Student: What is the target, and where is the site? My sequences are these.

Target: MSETNQCESLEAYFNAQPEKTKQALLKLKECNLEVIPNTTELFNYNIPAYTLVEEGKREQQIMIAGYENHVGFYPNSTTIEKFKTELNGNKTGKGTVQFPLDKPLPKELIIKMIKFRLELLNTTKT

Starting nanobody: QVQLVETGGGLVQPGGSLRLSCTASGFTISTYPMTWYRQAPGKQRELVAVIWVRLNEINYTDSVRGRFTISRDNTKNMVYLQMNSLKPEDTAVYYCNVLTRKSWGQGTQVTVSS

Computed backbone of the complex, before any changes:
Amino acid sequence: MSETNQCESLEAYFNAQPEKTKQALLKLKECNLEVIPNTTELFNYNIPAYTLVEEGKREQQIMIAGYENHVGFYPNSTTIEKFKTELNGNKTGKGTVQFPLDKPLPKELIIKMIKFRLELLNTTKT
Amino acid sequence: QVQLVETGGGLVQPGGSLRLSCTASGFTISTYPMTWYRQAPGKQRELVAVIWVRLNEINYTDSVRGRFTISRDNTKNMVYLQMNSLKPEDTAVYYCNVLTRKSWGQGTQVTVSS
């Protein structure tokens, strides 16, 4: 797939969101960009993804998704487990947490989670 | 082109100190999380310290916490690692990098022995 097709898919995805969802999703994207200014934005599994290392694939990416009443954040199962106490007010799955649209995004917690995942991925390989 | 050049390594006795410097060119360090890594002979390269984009956000690996200090000078586009109370197990080649970047410079050798 060309880079242009991926860019169009990302644009279409964000523009297809209900306005409230779109704004929350954009804030979630901004959290990733704040921590990883040189990240690559991709469209994986029909949702936006952000690389945590150069040319990072699958498990070396964080994904985000928009839904009718929440946004989904996919920082990997190790990250969800590490922050289990801080996330006890949110619905979580194995590698996923939901942030409801009727509450402000917990920006500082989200940034901590992204930093944790980055540090973990960058401590074990050369 | 992006370059990171490490200096300040050397031979030092246990308990001694060294200050490593990292000169960055081709980009502005103030907008990126900057790191020091080290690689001992026969070991994988490990993260030593991170200085994040936000001021006062710094992380260290447990083995150096309290002994090493990462800092930056945005006006000179430089990153530093002050290493105090050095131990033989700190012997390694030390590398400076942007956290997510996969290309590495030459590094600077630190040897701690009596």

Tutor: The target is a bacterial YdhG-like domain-containing protein. The site includes helical residues such as V35, K115, L118 and N122, and loop residues such as P37, N38 and L52 to E55. Numbering runs sequentially along each chain, with no antibody scheme. Every structure and binding effect we discuss is computed, not measured.

Student: What does W to E at position 52, in the binder's CDR2, do?

Tutor: The predicted effect is negative. A large aromatic ring gives way to a small acid, but neither this design nor the starting one docks convincingly, so contacts cannot explain the result.

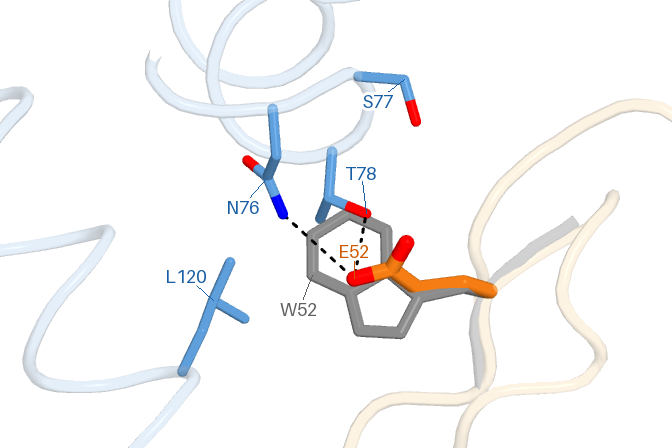
W to E at position 52, with the old binder laid onto the new pose near target N76, S77, T78 and L120 (old side chain gray, new orange, target residues blue). Only one of the repeated predictions is pictured each time, with dashes for its possible hydrogen bonds; a bond that most other predictions lack is treated as absent in the text.

Student: And K to S at position 102, in CDR3?

Tutor: The modelled interface deteriorates. The change removes a long, positively charged side chain, though with the placement still uncertain I cannot name a lost partner.

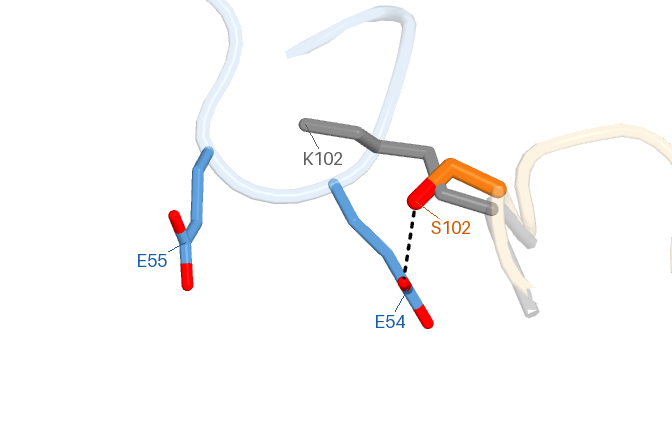
K to S at position 102, with target E54 and E55.

Student: What about its neighbour, R to G at position 101?

Tutor: Here the predicted effect is negative. Glycine drops the charge and loosens the backbone, but there is no reliable pose to show whether either matters.

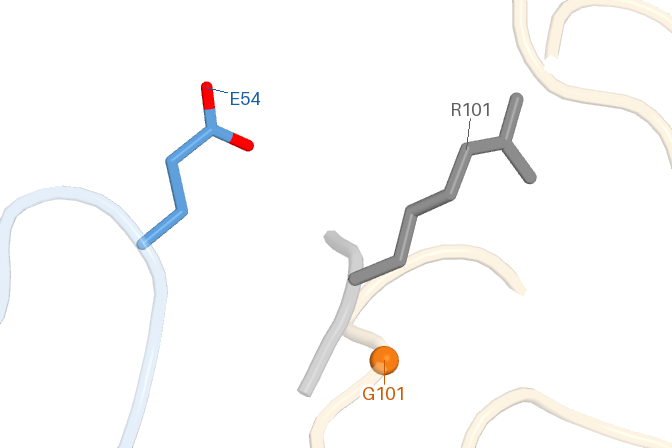
R to G at position 101, with target E54.

Student: And R to P at position 101?

Tutor: The modelled interface deteriorates, again without a dependable pose. Proline stiffens a loop where glycine loosens it, so the common problem may be the loss of arginine.

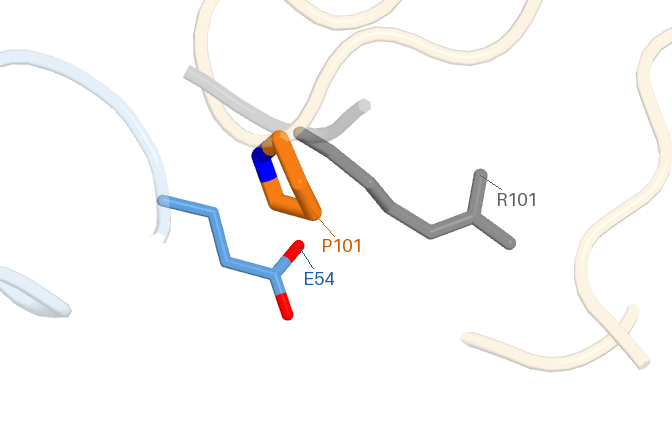
R to P at position 101, with target E54.

Student: How does T to Y at position 31, in CDR1, fare?

Tutor: The predicted effect is about neutral. The added ring leaves the docking unresolved, and the starting sequence remains the working design.

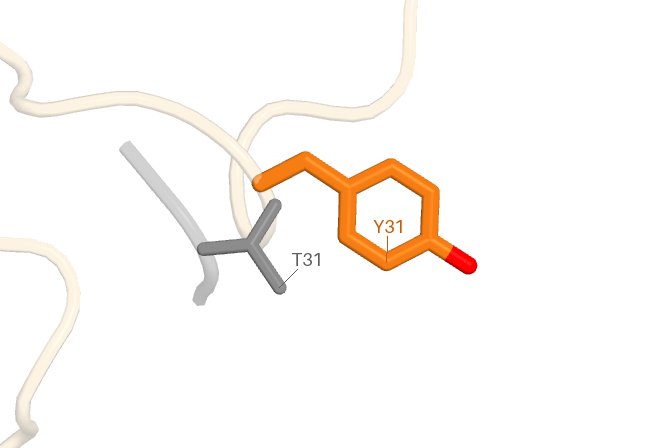
T to Y at position 31, with no target residue close enough to draw.

Student: What happens with L to F at position 99, in CDR3?

Tutor: The modelled interface improves greatly, and the binder now has a credible pose. F99 rests against target L118 and N122, while its backbone hydrogen-bonds to target N38. A broad, flat ring probably covers this helix surface better than branched leucine does. This becomes the working design.

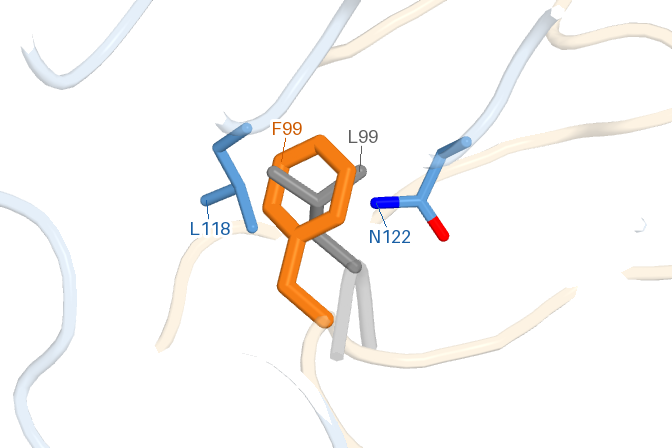
L to F at position 99, with target L118 and N122.

Student: From there, what does W to L at position 52 do?

Tutor: Its predicted effect is strongly negative. Binder W52 lies across target V35, K115 and L118, and with leucine the pose becomes unreliable. Leucine is hydrophobic too, but is probably too small to span those two nonpolar side chains and the lysine's carbon stem.

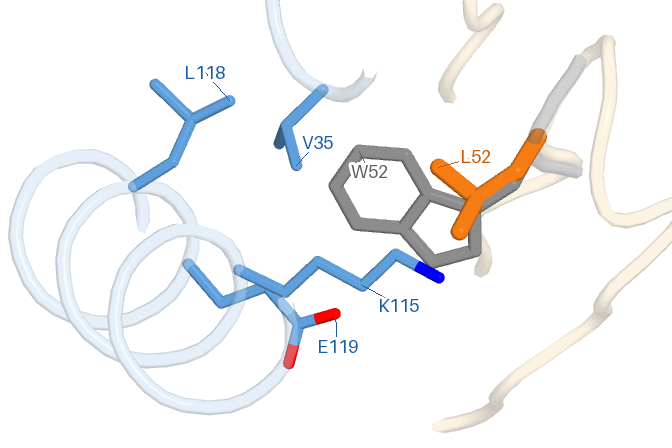
W to L at position 52, with the variant laid onto the earlier design's pose beside target V35, K115, L118 and E119.

Student: And T to I at position 100, in CDR3?

Tutor: The modelled interface improves. Threonine hydrogen-bonds to target N38 and touches target L52 and V53. Isoleucine gives up that bond but nestles against target N38, L52, V53 and E54, keeping the backbone-to-backbone hydrogen bond with E54. The extra nonpolar surface seems worth more than the hydroxyl. I100 joins the working design.

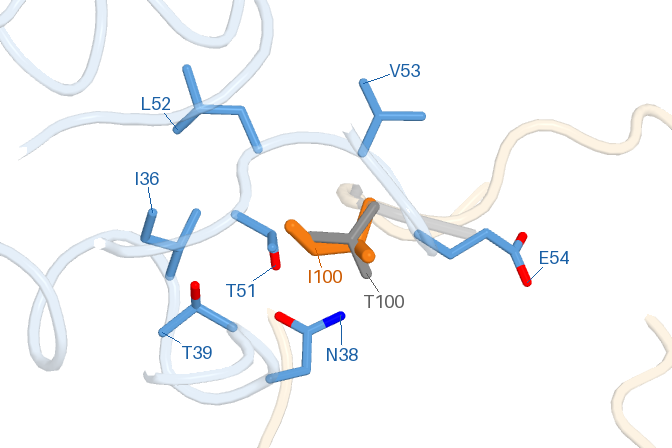
T to I at position 100, with target residues including N38, L52, V53 and E54.

Student: What about P to I at position 33, in CDR1?

Tutor: The predicted effect is large and negative. Binder P33 sits against target P37, and with isoleucine there is no longer a trustworthy pose. Proline may supply both a compact contact and a backbone shape that the loop needs.

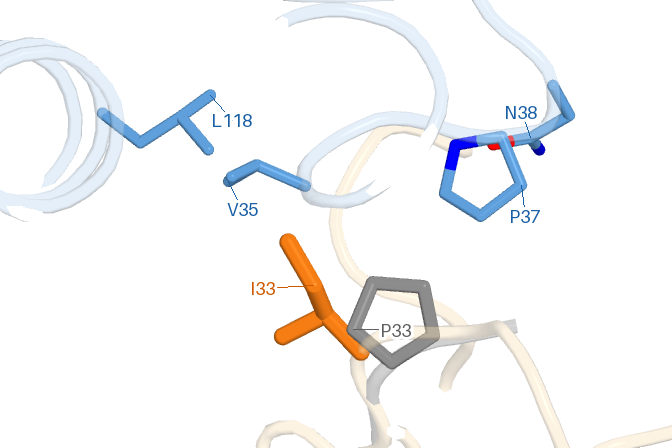
P to I at position 33, with target V35, P37, N38 and L118.

Student: How does F to N at position 99 turn out?

Tutor: The modelled interface deteriorates sharply. Asparagine still touches target L118, but the backbone bond to target N38 goes, and a backbone bond to target N122 replaces the ring's packing there. Binder Y37 gains contact with target T123, while binder I100 stops packing against target E54. A small polar side chain apparently cannot stand in for the ring.

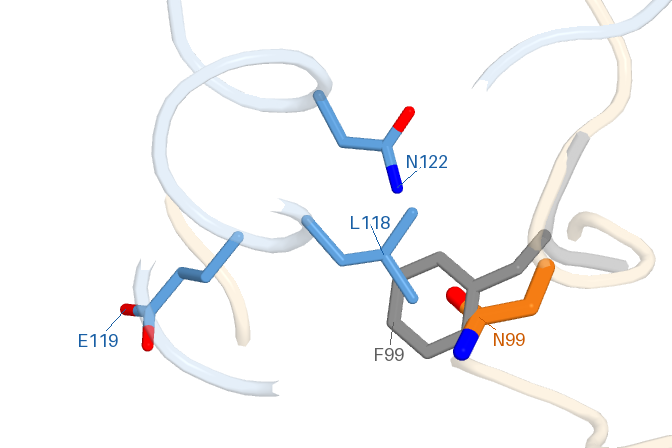
F to N at position 99, with target L118, E119 and N122.

Student: And F to Y at position 99?

Tutor: That has a positive predicted effect. Tyrosine keeps the ring against target L118 and N122 and hydrogen-bonds to target E119, though the backbone bond to target N38 is absent. Elsewhere, binder T31 bonds to target N38, binder Y37 shifts from target N122 to E119, and binder P33 and K102 lose contact with target P37 and E54, respectively. The hydroxyl may help, but much else moves with it. Y99 is carried forward.

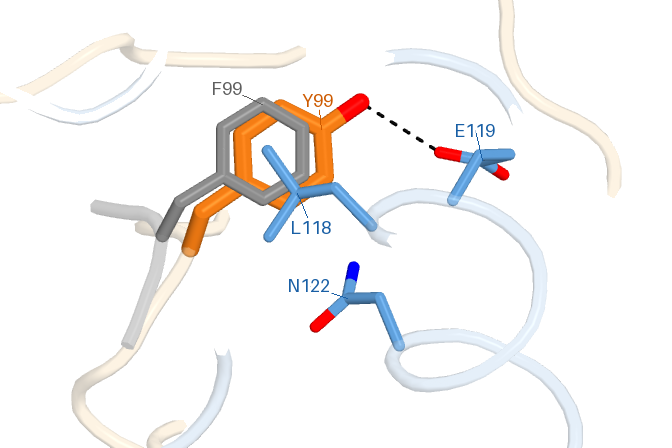
F to Y at position 99, with target L118, E119 and N122.

Student: What does K to N at position 102 do?

Tutor: The modelled interface deteriorates. Lysine leans on target V53, whereas asparagine only grazes target N122 and T126, and binder Y37 loses its contact with target T123. The shorter side chain seems to hold the target's loop less well.

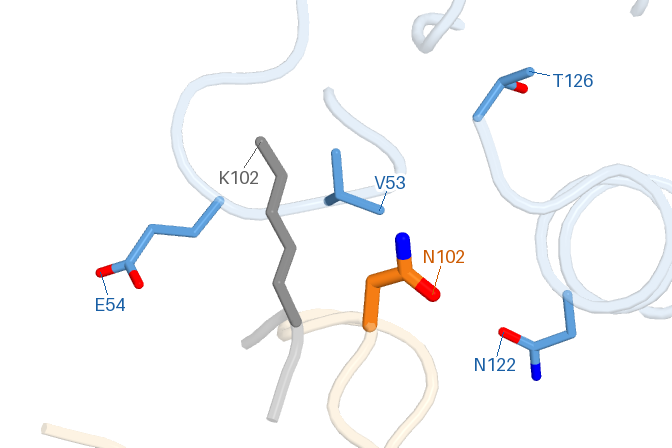
K to N at position 102, with target V53, E54, N122 and T126.

Student: What about Y to K at position 32, in CDR1?

Tutor: The predicted effect is positive. Both side chains lie against target N38, so the local contact does not explain it. Binder P33 regains target P37, binder Y37 returns from target E119 to N122, and binder R45 hydrogen-bonds to the backbone of N122, while binder T31 loses its bond to target N38. The benefit may come from this resettling. K32 enters the working design.

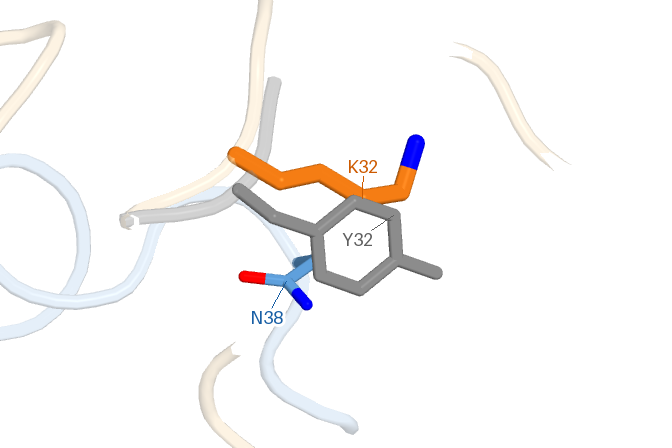
Y to K at position 32, with target N38.

Student: With K32 in place, how does K to N at position 102 fare?

Tutor: Once more, the modelled interface deteriorates. Here lysine forms a salt bridge with target E55 and meets target E54 through packing and a backbone hydrogen bond. Asparagine merely touches target V53, and binder R45 and W104 both lose target N122. A long, positive side chain appears to suit this acidic loop, which would also fit the earlier serine result.

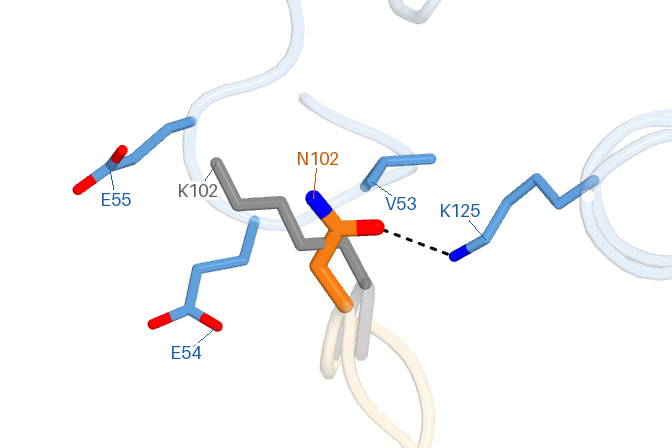
K to N at position 102, with target V53, E54, E55 and K125.

Student: And Y to H at position 99?

Tutor: The predicted effect is strongly negative. In the working design, Y99 packs against target L118 and N122, with its backbone bonded to target N38. Histidine keeps L118 and N38 but loses N122, as do binder R45 and W104, and binder L55 leaves target V35. A new hydrogen bond from binder Y37 to target N122 does not compensate. Histidine's ring is probably too small and polar.

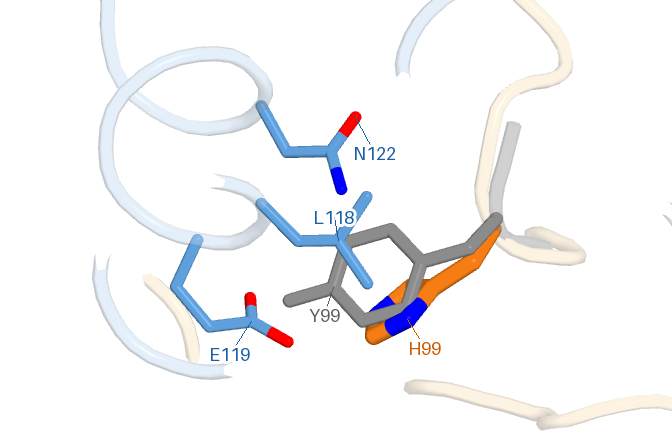
Y to H at position 99, with target L118, E119 and N122.

Student: What happens with Y to I at position 99?

Tutor: The modelled interface deteriorates, though less than with histidine. Isoleucine retains target L118 and the backbone bond to target N38, and binder I100 gains packing against N38. Yet binder positions 45, 99 and 104 all lose target N122. Nonpolar character alone seems insufficient without the ring's reach.

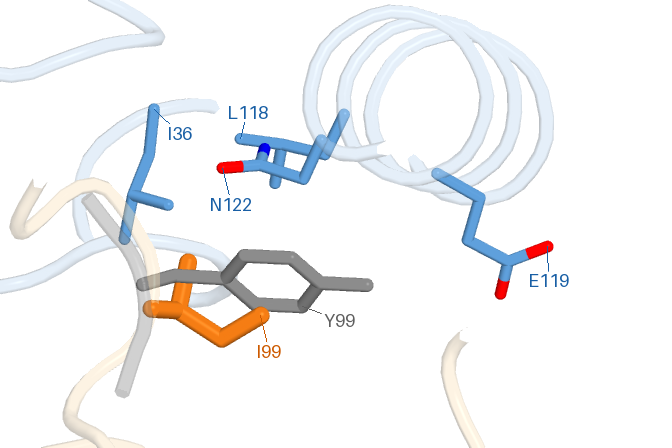
Y to I at position 99, with target I36, L118, E119 and N122.

Student: And Y to R at position 99?

Tutor: The predicted effect is large and negative. Arginine keeps the contacts with target N38 and L118 and adds a salt bridge to target E119. However, it loses target N122, as do binder R45 and W104, and binder L55 comes away from target V35. An exposed charge pair apparently cannot repay the lost packing.

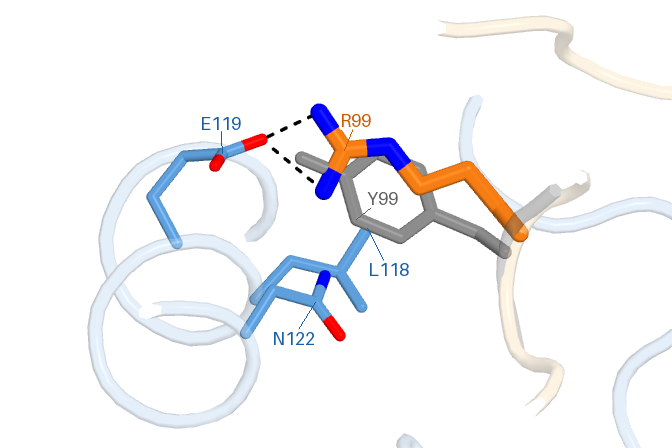
Y to R at position 99, with target L118, E119 and N122.

Student: Which design comes out best overall?

Tutor: The one that carries Y to K at position 32, L to Y at position 99 and T to I at position 100. Its modelled interface is greatly improved over the start, and the pose is predicted with confidence.

Its sequence is: QVQLVETGGGLVQPGGSLRLSCTASGFTISTKPMTWYRQAPGKQRELVAVIWVRLNEINYTDSVRGRFTISRDNTKNMVYLQMNSLKPEDTAVYYCNVYIRKSWGQGTQVTVSS

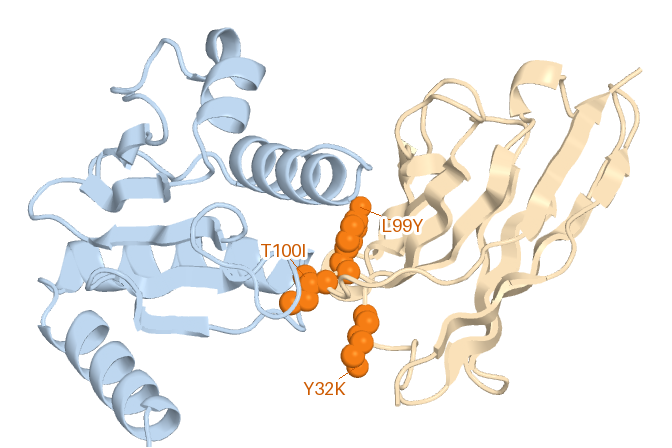
The whole final complex, with the target pale blue, the binder pale orange and the side chains that differ from the start as orange spheres.

Student: So what does this target want from a binder?

Tutor: The predictions favor large aromatic side chains on its helical surface: tyrosine, or failing that phenylalanine, at binder position 99 against target L118 and N122, and tryptophan at binder position 52 across target V35, K115 and L118. Along the target's loop from L52 to E55, they favor nonpolar isoleucine at binder position 100 and lysine at 102, near the acids. In CDR1, they favor proline at 33 against target P37 and lysine at 32, although the lysine's benefit looks indirect.

Other modelled contacts go untested by any change. Binder R54 and E57 form salt bridges with target E30 and K115, respectively, and framework residues Y37, R45 and W104 gather around target N122.

The predictions argue against shrinking binder W52, replacing P33 with isoleucine, taking the long, positive side chain from 102 or, less certainly, from 101, and putting aliphatic, small polar or charged residues at 99. At that position, a new polar contact is not expected to make up for losing the six-membered ring.